# Editing an antibody Fv against a bacterial DUF427 domain-containing protein

The target, a bacterial DUF427 domain-containing protein: MARAVFNDTVIAESEDVEIVEGNVYFPPNALKKQHFHPTEHTTVCGWKGIASYYSVEAGGKTAENAAWTYRQPKPEAANIRDYVAFYPVIRVER

The starting Fv, numbered sequentially along each chain: VH: EVQLVESGGGLVQPGGSLRLSCAASGFTFSEFRMSWVRQAPGKGLEWVANIGSKGKDTYYLDSLKGRFTISRDNAKNSLYLQMNSLRAEDTAVYYCARDGHGAQDALDPWGQGTLVTVSS VL: DIQMTQSPSSLSASVGDRVTITCRASQGIYNSLAWYQQKPGKAPKLLLYAADILASGVPSRFSGSGSGTDFTLTISSLQPEDFATYYCQQEVSYTLTFGQGTKVEIK

The two are predicted to dock like this:
């Protein structure tokens, strides 16, 4: 059971995560959606594709652009399509 | 203490073969893509090849394709570079490096390198 | 292939100087650029990724900027330990390419 925690609040939880490059990727149905706010920020990875971002909000605090996802990943990253991973400001428990 | 330690470098004649190894420790090796990067004496960095975390997806500098083969053994936490039909211009320090950093594919960390000298 | 061209090839500077190094890509690479520092006899070390994000443990005097084709590494106040060769590297494709390097020497 993996969990993502921000400001003492569980924001994602799943037994069915993927681990890529040391990052725990949560399936889209594992997100507690009220805590996730899409942003306009993007980055590009050569083998995974274009990452879209969320800010994470819980308990009155916001971690800007703290989560990323690949909506149309390149083939080698197909297993994490729409999965969400987190920067270290979000605590991930495996 | 993430560590990458290359070995297998040495002196080899043109047309010869050599196999480089990189031993990884301090991280879950099977979760990461890995690269080889080389640096000829007094020259800049040149990327050689990389390999996906499962050992299936490989990419090479075009001029090296067919002569060099990247591989990995996740059970042994090891990365390899088989170099065949070596030429003088392959003389370089060869580094292994771990791909991936956040959502990006930057190289961190790097090993100390192993010297390959190709001369007759 | 995406060619990366650095400028200048070398420079001389004094401790305390502001140093600027540029990197130009032959085609658009978005923000997919990393910077590395290499000291003689040592392996390269990651400084920045995604054009402007500092790697862990890198001093705040290092900064990056740019997107598309033109990128800049800045050292706001050069320190003795910063005399090294700096490389940019595109990370937008499966295959990676480096700039030719910029050597920063003590004046």

All structures and binding changes described here were computed, and none was measured in the lab.

## Step 1: Heavy-chain Arg33Ser and Gly102Ala

Together, Arg33Ser in CDR-H1 and Gly102Ala in CDR-H3 were predicted to impair binding severely. No reliable pose emerged, and the starting design was kept. Arg33 had rested against target Trp47 and formed a salt bridge with target Glu76, roles for which serine lacks the reach and charge. Gly102 had only grazed the target, but an added methyl group may have crowded the loop.

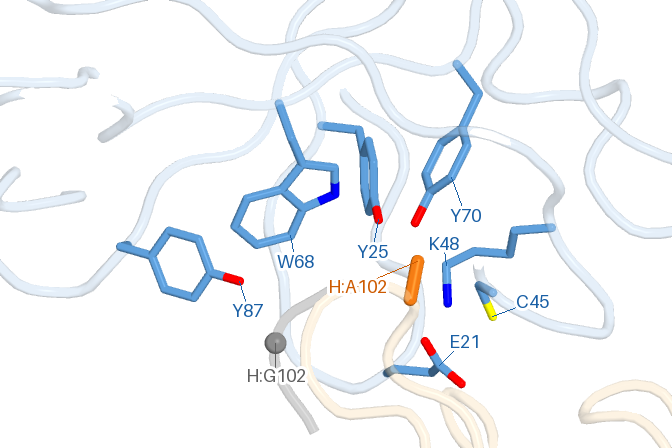
Heavy-chain Gly102Ala overlaid on the earlier pose near target Glu21, Trp68 and Tyr87, with the old side chain gray, the new one orange and target residues blue. Dashes in these pictures mark polar contacts in a single prediction; the text follows the consensus of the predictions, so the two can differ.

## Step 2: Heavy-chain Glu31Thr and Asp105Arg

Glu31Thr in CDR-H1 with Asp105Arg in CDR-H3 was predicted to be deleterious and was discarded. Thr31 kept the contacts with target Ile19 and Glu21 and hydrogen-bonded to target Gly22, but lost the salt bridge to target Arg94. Arg105 lay against target Cys45 and Trp47. Although Asp105 no longer faced the like charge of target Glu21, heavy-chain Asp99 now did, so repulsion may simply have moved.

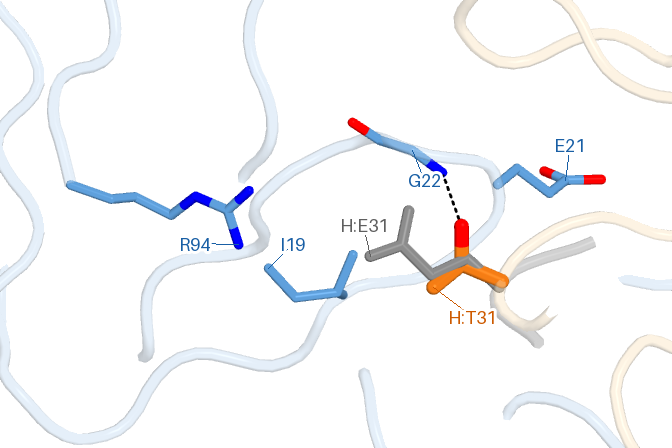
Heavy-chain Glu31Thr with target Ile19, Glu21, Gly22 and Arg94.

## Step 3: Heavy-chain Phe32Lys and Gly52Ser, light-chain Tyr30Asp and Ser93Arg

These four edits were predicted to be highly damaging, gave no dependable pose and were dropped. Heavy-chain Phe32 had covered target Glu21 and Gly22, and light-chain Tyr30 had leaned on target Val44; the other two residues made only glancing contact. Exchanging two rings for charges may have cost packing, though no edit could be singled out.

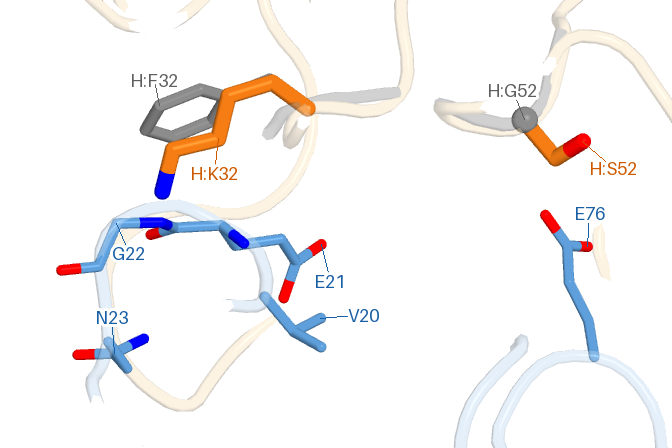
Heavy-chain Phe32Lys and Gly52Ser overlaid on the earlier pose near target Glu21, Gly22 and Glu76.

## Step 4: Light-chain Ser32His

On its own, Ser32His in CDR-L1 was predicted to impair binding greatly, so serine stayed. Ser32 had hydrogen-bonded to the backbone of target Val44, whereas the variant could not be placed with confidence. A histidine ring was probably too bulky for such a close approach to the main chain.

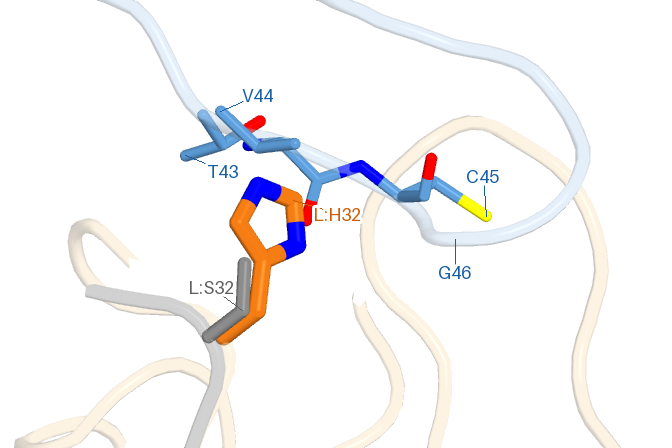
Light-chain Ser32His overlaid on the earlier pose beside target Thr43 through Gly46.

## Step 5: Heavy-chain Asp57Tyr and Ala103Pro

Asp57Tyr in CDR-H2 and Ala103Pro in CDR-H3 were predicted to be beneficial, giving the best design so far. Tyr57 kept the contact with target Glu76 without aspartate's repelling charge. Pro103 retained the backbone hydrogen bond to target Tyr70 and extended its packing from target Trp68 to Tyr53 and Tyr87, consistent with proline's liking for aromatic rings. Heavy-chain Asp105 gained a hydrogen bond to target Trp47, while heavy-chain Gln104 lost one to target Thr43.

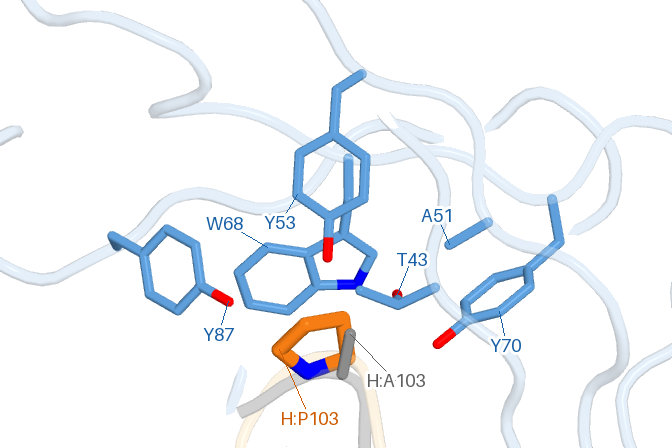
Heavy-chain Ala103Pro among target Tyr53, Trp68, Tyr70 and Tyr87.

## Step 6: Heavy-chain Phe32Leu and Gly52Asp

Phe32Leu with the CDR-H2 edit Gly52Asp was predicted to be strongly deleterious. The pair yielded no trustworthy pose and was set aside. Leucine removed the flat ring that had lain against target Glu21, and aspartate put a negative charge where glycine had brushed target Glu76. Either could have been responsible.

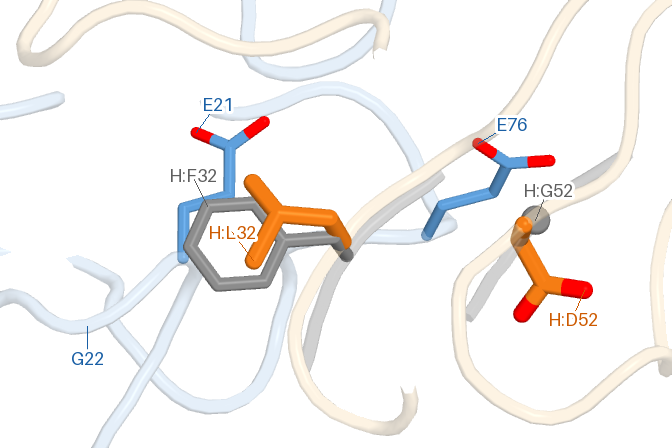
Heavy-chain Phe32Leu and Gly52Asp with target Glu21, Gly22 and Glu76.

## Step 7: Heavy-chain Phe32Tyr and Asp99Thr

Combining Phe32Tyr with Asp99Thr in CDR-H3 was predicted to impair binding, and the step 5 design stood. Tyr32 reached target Gly22 as well as Glu21, while residue 99 stayed at the fringe of Glu21. Light-chain Val92 gained packing on target Val44, but heavy-chain Glu31, heavy-chain Pro103 and light-chain Asn31 lost contacts with target Gly22, Tyr53 and Thr43, respectively. A shift in overall fit may have been the cause.

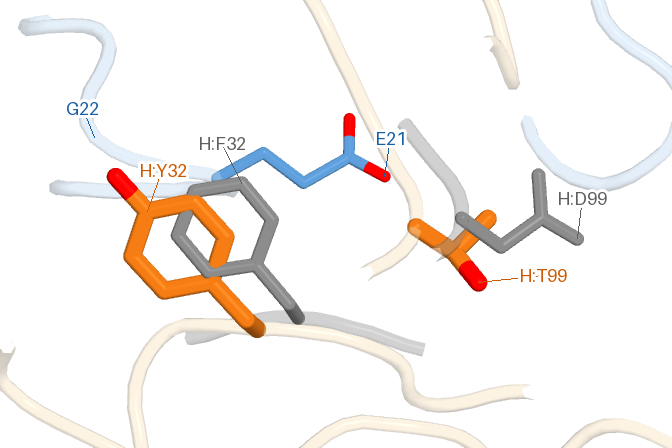
Heavy-chain Phe32Tyr and Asp99Thr with target Glu21 and Gly22.

## Step 8: Heavy-chain Phe32Tyr and Asp105Pro

Phe32Tyr with Asp105Pro was predicted to be neutral and was not adopted. Tyr32 added hydrogen bonds to the backbone of target Glu21 and Gly22. Pro105 settled against target Cys45, shedding the repulsion from target Glu21 but also the hydrogen bond to Trp47 and a salt bridge to Lys48. Heavy-chain Gln104 lost its bond to target Val44, and heavy-chain Ser53 gained one to target Glu76. Gains and losses apparently cancelled.

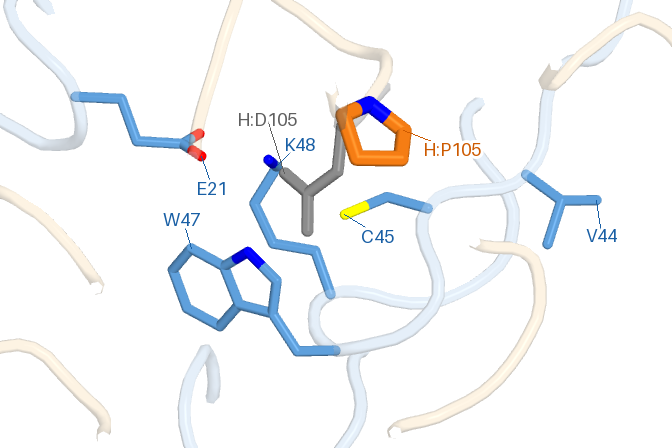
Heavy-chain Asp105Pro with target Glu21, Cys45, Trp47 and Lys48.

## Step 9: Heavy-chain Tyr57His and Asp105Val

Tyr57His and Asp105Val were predicted to be tolerated, leaving the best design so far unchanged. His57 met target Glu76 as tyrosine had. Val105 only skimmed target Cys45 and Trp47. Losing aspartate's polar bonds seemed to cost little, perhaps because its repulsion from target Glu21 went too.

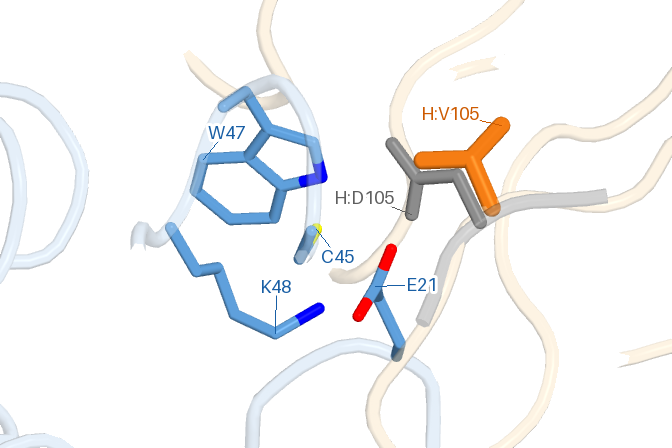
Heavy-chain Asp105Val with target Glu21, Cys45, Trp47 and Lys48.

## Step 10: Heavy-chain Arg33Asp and Pro103Thr

Arg33Asp plus Pro103Thr was predicted to be severely damaging and was rejected, with no credible pose. Aspartate reversed the charge that had paired with target Glu76. Threonine replaced the proline ring nestled among the target's aromatic residues, so two anchors were probably disturbed at once.

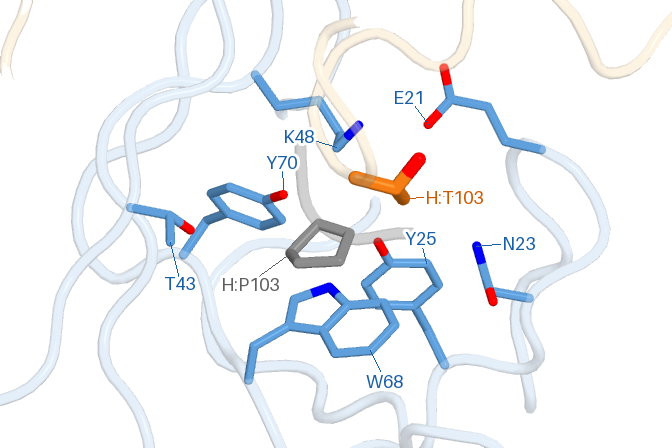
Heavy-chain Pro103Thr overlaid on the earlier pose near target Lys48, Trp68 and Tyr70.

## Step 11: Heavy-chain Arg33Phe and Pro103Leu

Arg33Phe and Pro103Leu were predicted to impair binding sharply and were not kept. The pose was again uncertain. Phenylalanine could in principle stack on target Trp47 but could not form a salt bridge, and leucine lacked proline's compactness and rigidity. Hydrophobicity alone seemed insufficient for this pair of positions.

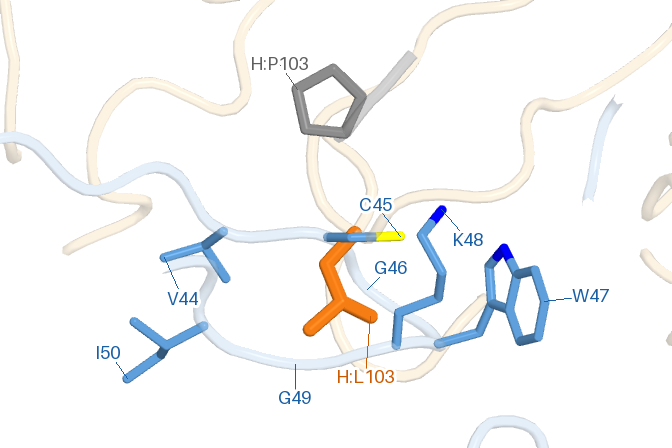
Heavy-chain Pro103Leu overlaid on the earlier pose near target Cys45, Trp47 and Lys48.

## Step 12: Heavy-chain Gln104Ile and light-chain Val92Phe

Gln104Ile in CDR-H3 and Val92Phe in CDR-L3 were predicted to be advantageous, and the variant became the best design so far. Ile104 gave up glutamine's hydrogen bond and packing at target Val44 and lay against target Thr43. Phe92 made firm contact with target Val44, which valine had only grazed, plausibly covering it better. Heavy-chain Tyr57 also reached target Pro75, and heavy-chain Gly102 hydrogen-bonded to target Lys48.

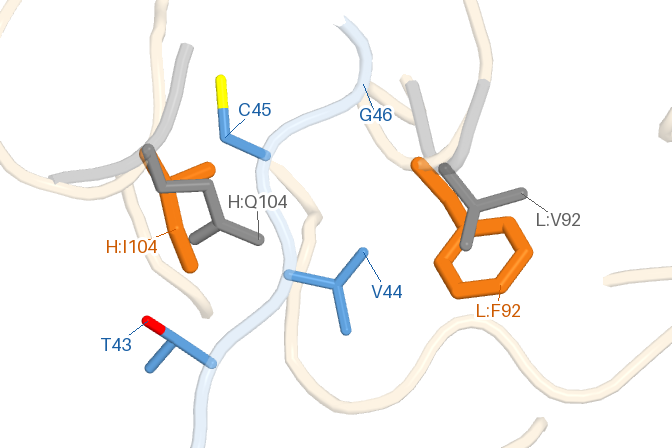
Heavy-chain Gln104Ile and light-chain Val92Phe beside target Thr43 through Gly46.

## Step 13: Heavy-chain Asp99Ala and light-chain Ile53Val

Asp99Ala with Ile53Val in CDR-L2 was predicted to be highly deleterious and was discarded. Neither new residue touched the target consistently, whereas Ile53 had rested on target Tyr87 and Asp99 had brushed target Glu21. The salt bridge from heavy-chain Arg33 to target Glu76 also vanished, as did contacts with target Pro75 and Trp47. Shortening these side chains may have unsettled the wider interface.

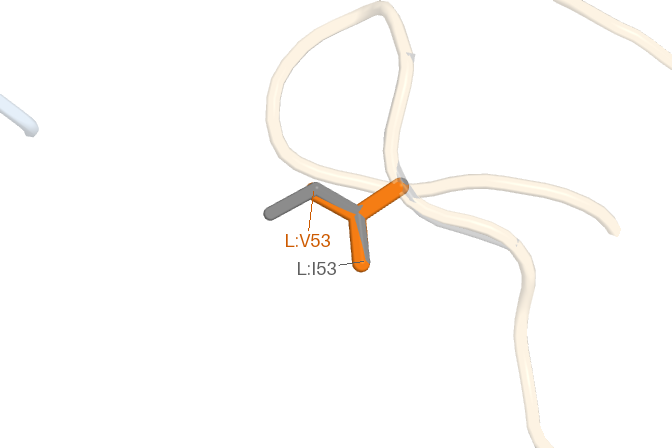
Light-chain Ile53Val, with the old binder overlaid on the new pose and no target residue near enough to draw.

## Step 14: Heavy-chain Gly100Tyr and light-chain Tyr30Leu

Gly100Tyr in CDR-H3 and Tyr30Leu in CDR-L1 were predicted to be damaging, so the step 12 design remained. Where glycine had hardly made contact, Tyr100 pressed against target Glu21 and hydrogen-bonded to target Asn23. Leu30 still met target Val44. However, heavy-chain Tyr57 and Gly102 lost their links to target Pro75 and Lys48, suggesting that the added bulk may have displaced the loops.

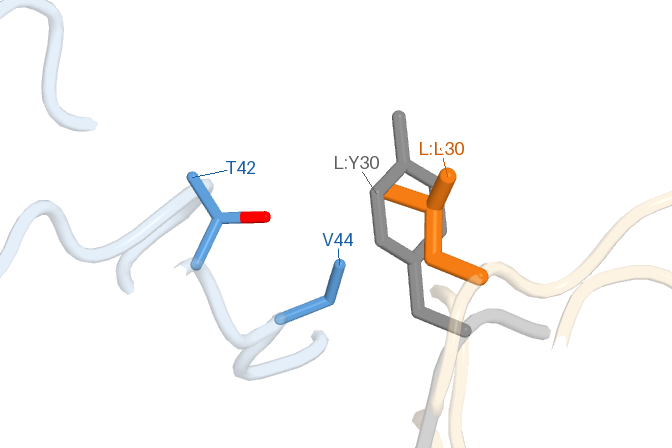
Light-chain Tyr30Leu with target Thr42 and Val44.

## Step 15: Heavy-chain Phe32Leu and light-chain Asn31Ser

Phe32Leu with the CDR-L1 edit Asn31Ser was predicted to impair binding greatly and was dropped. Leu32 still lay against target Glu21, and Ser31 lost only asparagine's faint contact with target Thr43. These small differences did not explain so large an effect.

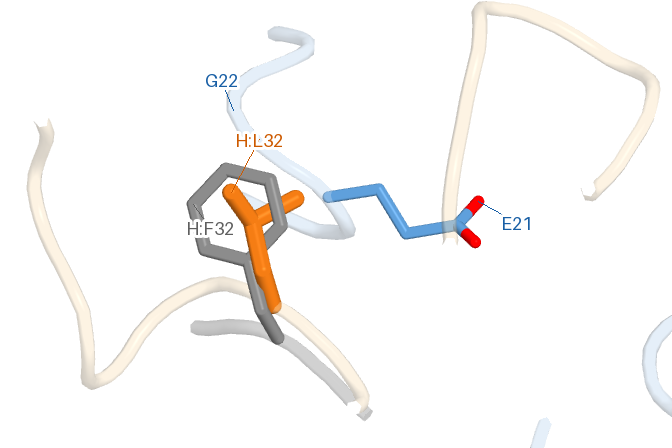
Heavy-chain Phe32Leu with target Glu21 and Gly22.

## Step 16: Heavy-chain Asp105Ser and light-chain Tyr30Asp

Asp105Ser and Tyr30Asp were predicted to be neutral and were not carried forward. Ser105 kept the hydrogen bond to target Trp47 and turned the repulsion from target Glu21 into another, but forfeited the salt bridge to target Lys48. Asp30 still contacted target Val44, suggesting that a ring was not essential there.

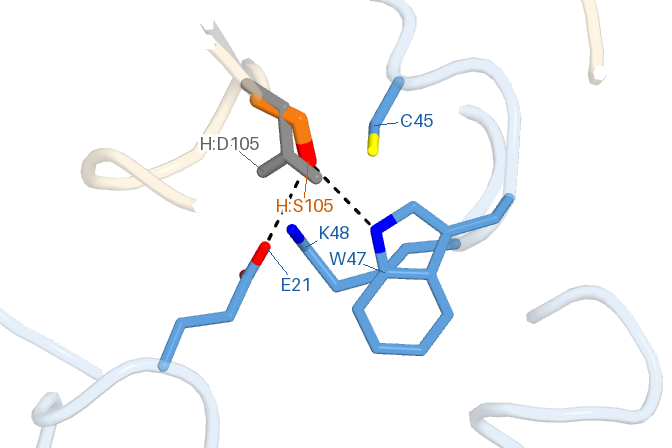
Heavy-chain Asp105Ser with target Glu21, Cys45, Trp47 and Lys48.

## Step 17: Heavy-chain Phe32Tyr, Tyr57Ala, Ile104Gln and Asp105Pro

These four edits were predicted to improve binding and produced the best design so far. Tyr32 spanned target Glu21 and Gly22, while Ala57 kept target Glu76 but lost Pro75. The restored Gln104 hydrogen-bonded to target Thr43 and the Val44 backbone, and Pro105 exchanged aspartate's mixed polar interactions for packing on target Cys45. The backbone of heavy-chain Gly102 switched from target Lys48 to Asn23, and that of heavy-chain Pro103 took over Lys48. Since Tyr32 with Pro105 had been neutral in step 8, the gain probably depended on the surrounding residues.

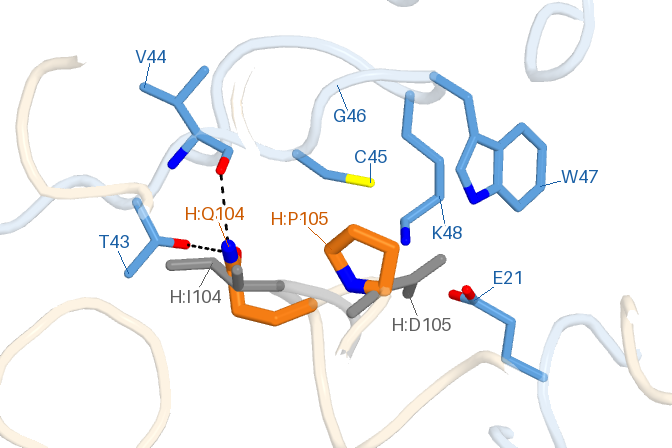
Heavy-chain Asp105Pro and Ile104Gln with target Thr43, Val44, Cys45 and Lys48.

## Step 18: Heavy-chain Asp99Thr

Asp99Thr alone was predicted to be beneficial and was kept. Both residues only grazed target Glu21, so contacts offered no clear explanation, though removing a nearby negative charge may have helped. The same edit had belonged to a losing pair in step 7, and alanine here to another in step 13, so charge removal was no guarantee.

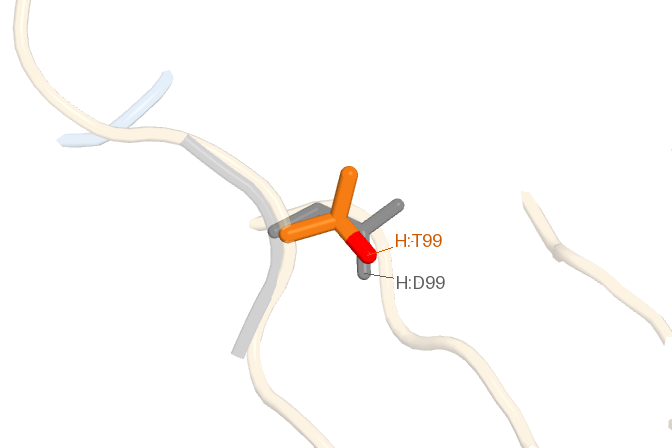
Heavy-chain Asp99Thr, with no target residue near enough to draw.

## What this target wants from a binder

The best design overall came from step 18: VH: EVQLVESGGGLVQPGGSLRLSCAASGFTFSEYRMSWVRQAPGKGLEWVANIGSKGKATYYLDSLKGRFTISRDNAKNSLYLQMNSLRAEDTAVYYCARTGHGPQPALDPWGQGTLVTVSS VL: DIQMTQSPSSLSASVGDRVTITCRASQGIYNSLAWYQQKPGKAPKLLLYAADILASGVPSRFSGSGSGTDFTLTISSLQPEDFATYYCQQEFSYTLTFGQGTKVEIK

It carried heavy-chain Phe32Tyr, Asp57Ala, Asp99Thr, Ala103Pro and Asp105Pro, plus light-chain Val92Phe. Its modelled interface was confident, and it was predicted to bind far better than the start.

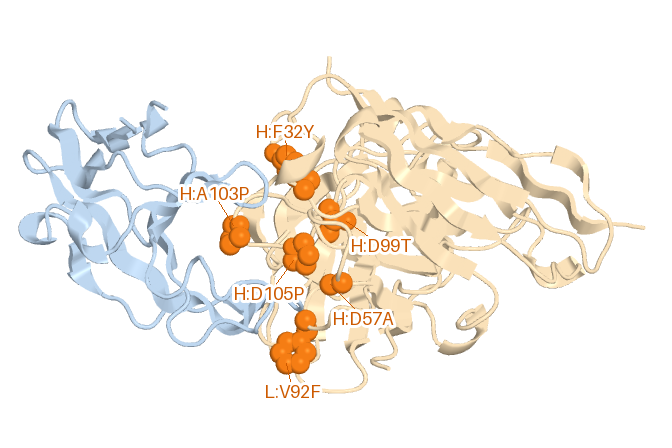
The final complex, with the target pale blue, the binder pale orange and side chains that differ from the start as orange spheres.

In CDR-H1, the predictions favored Glu31 paired with target Arg94, an aromatic residue 32 over target Glu21 and Gly22, and Arg33 linking target Trp47 and Glu76. In CDR-H3, they favored Pro103 against target Trp68 and Tyr87, beside Gly102. Heavy-chain position 104 worked with glutamine or isoleucine at target Thr43, and position 105 accepted proline, valine or serine. Uncharged residues at heavy-chain 57 and threonine at heavy-chain 99 suited the surroundings of target Glu76 and Glu21, the latter depending on context.

On the light chain, the predictions favored a small Ser32 bonded to the backbone of target Val44, Phe92 over that valine, and Ile53 against target Tyr87. Light-chain Asn31 and Glu91 added hydrogen bonds to the backbone of target Thr42 and Gly46.

The clearest thing to avoid was the bulky histidine at light-chain 32. The predictions also disfavored replacing heavy-chain Arg33 or Pro103, removing the ring at heavy-chain 32, or enlarging heavy-chain Gly52, Gly100 or Gly102, although those edits were only ever tried alongside others.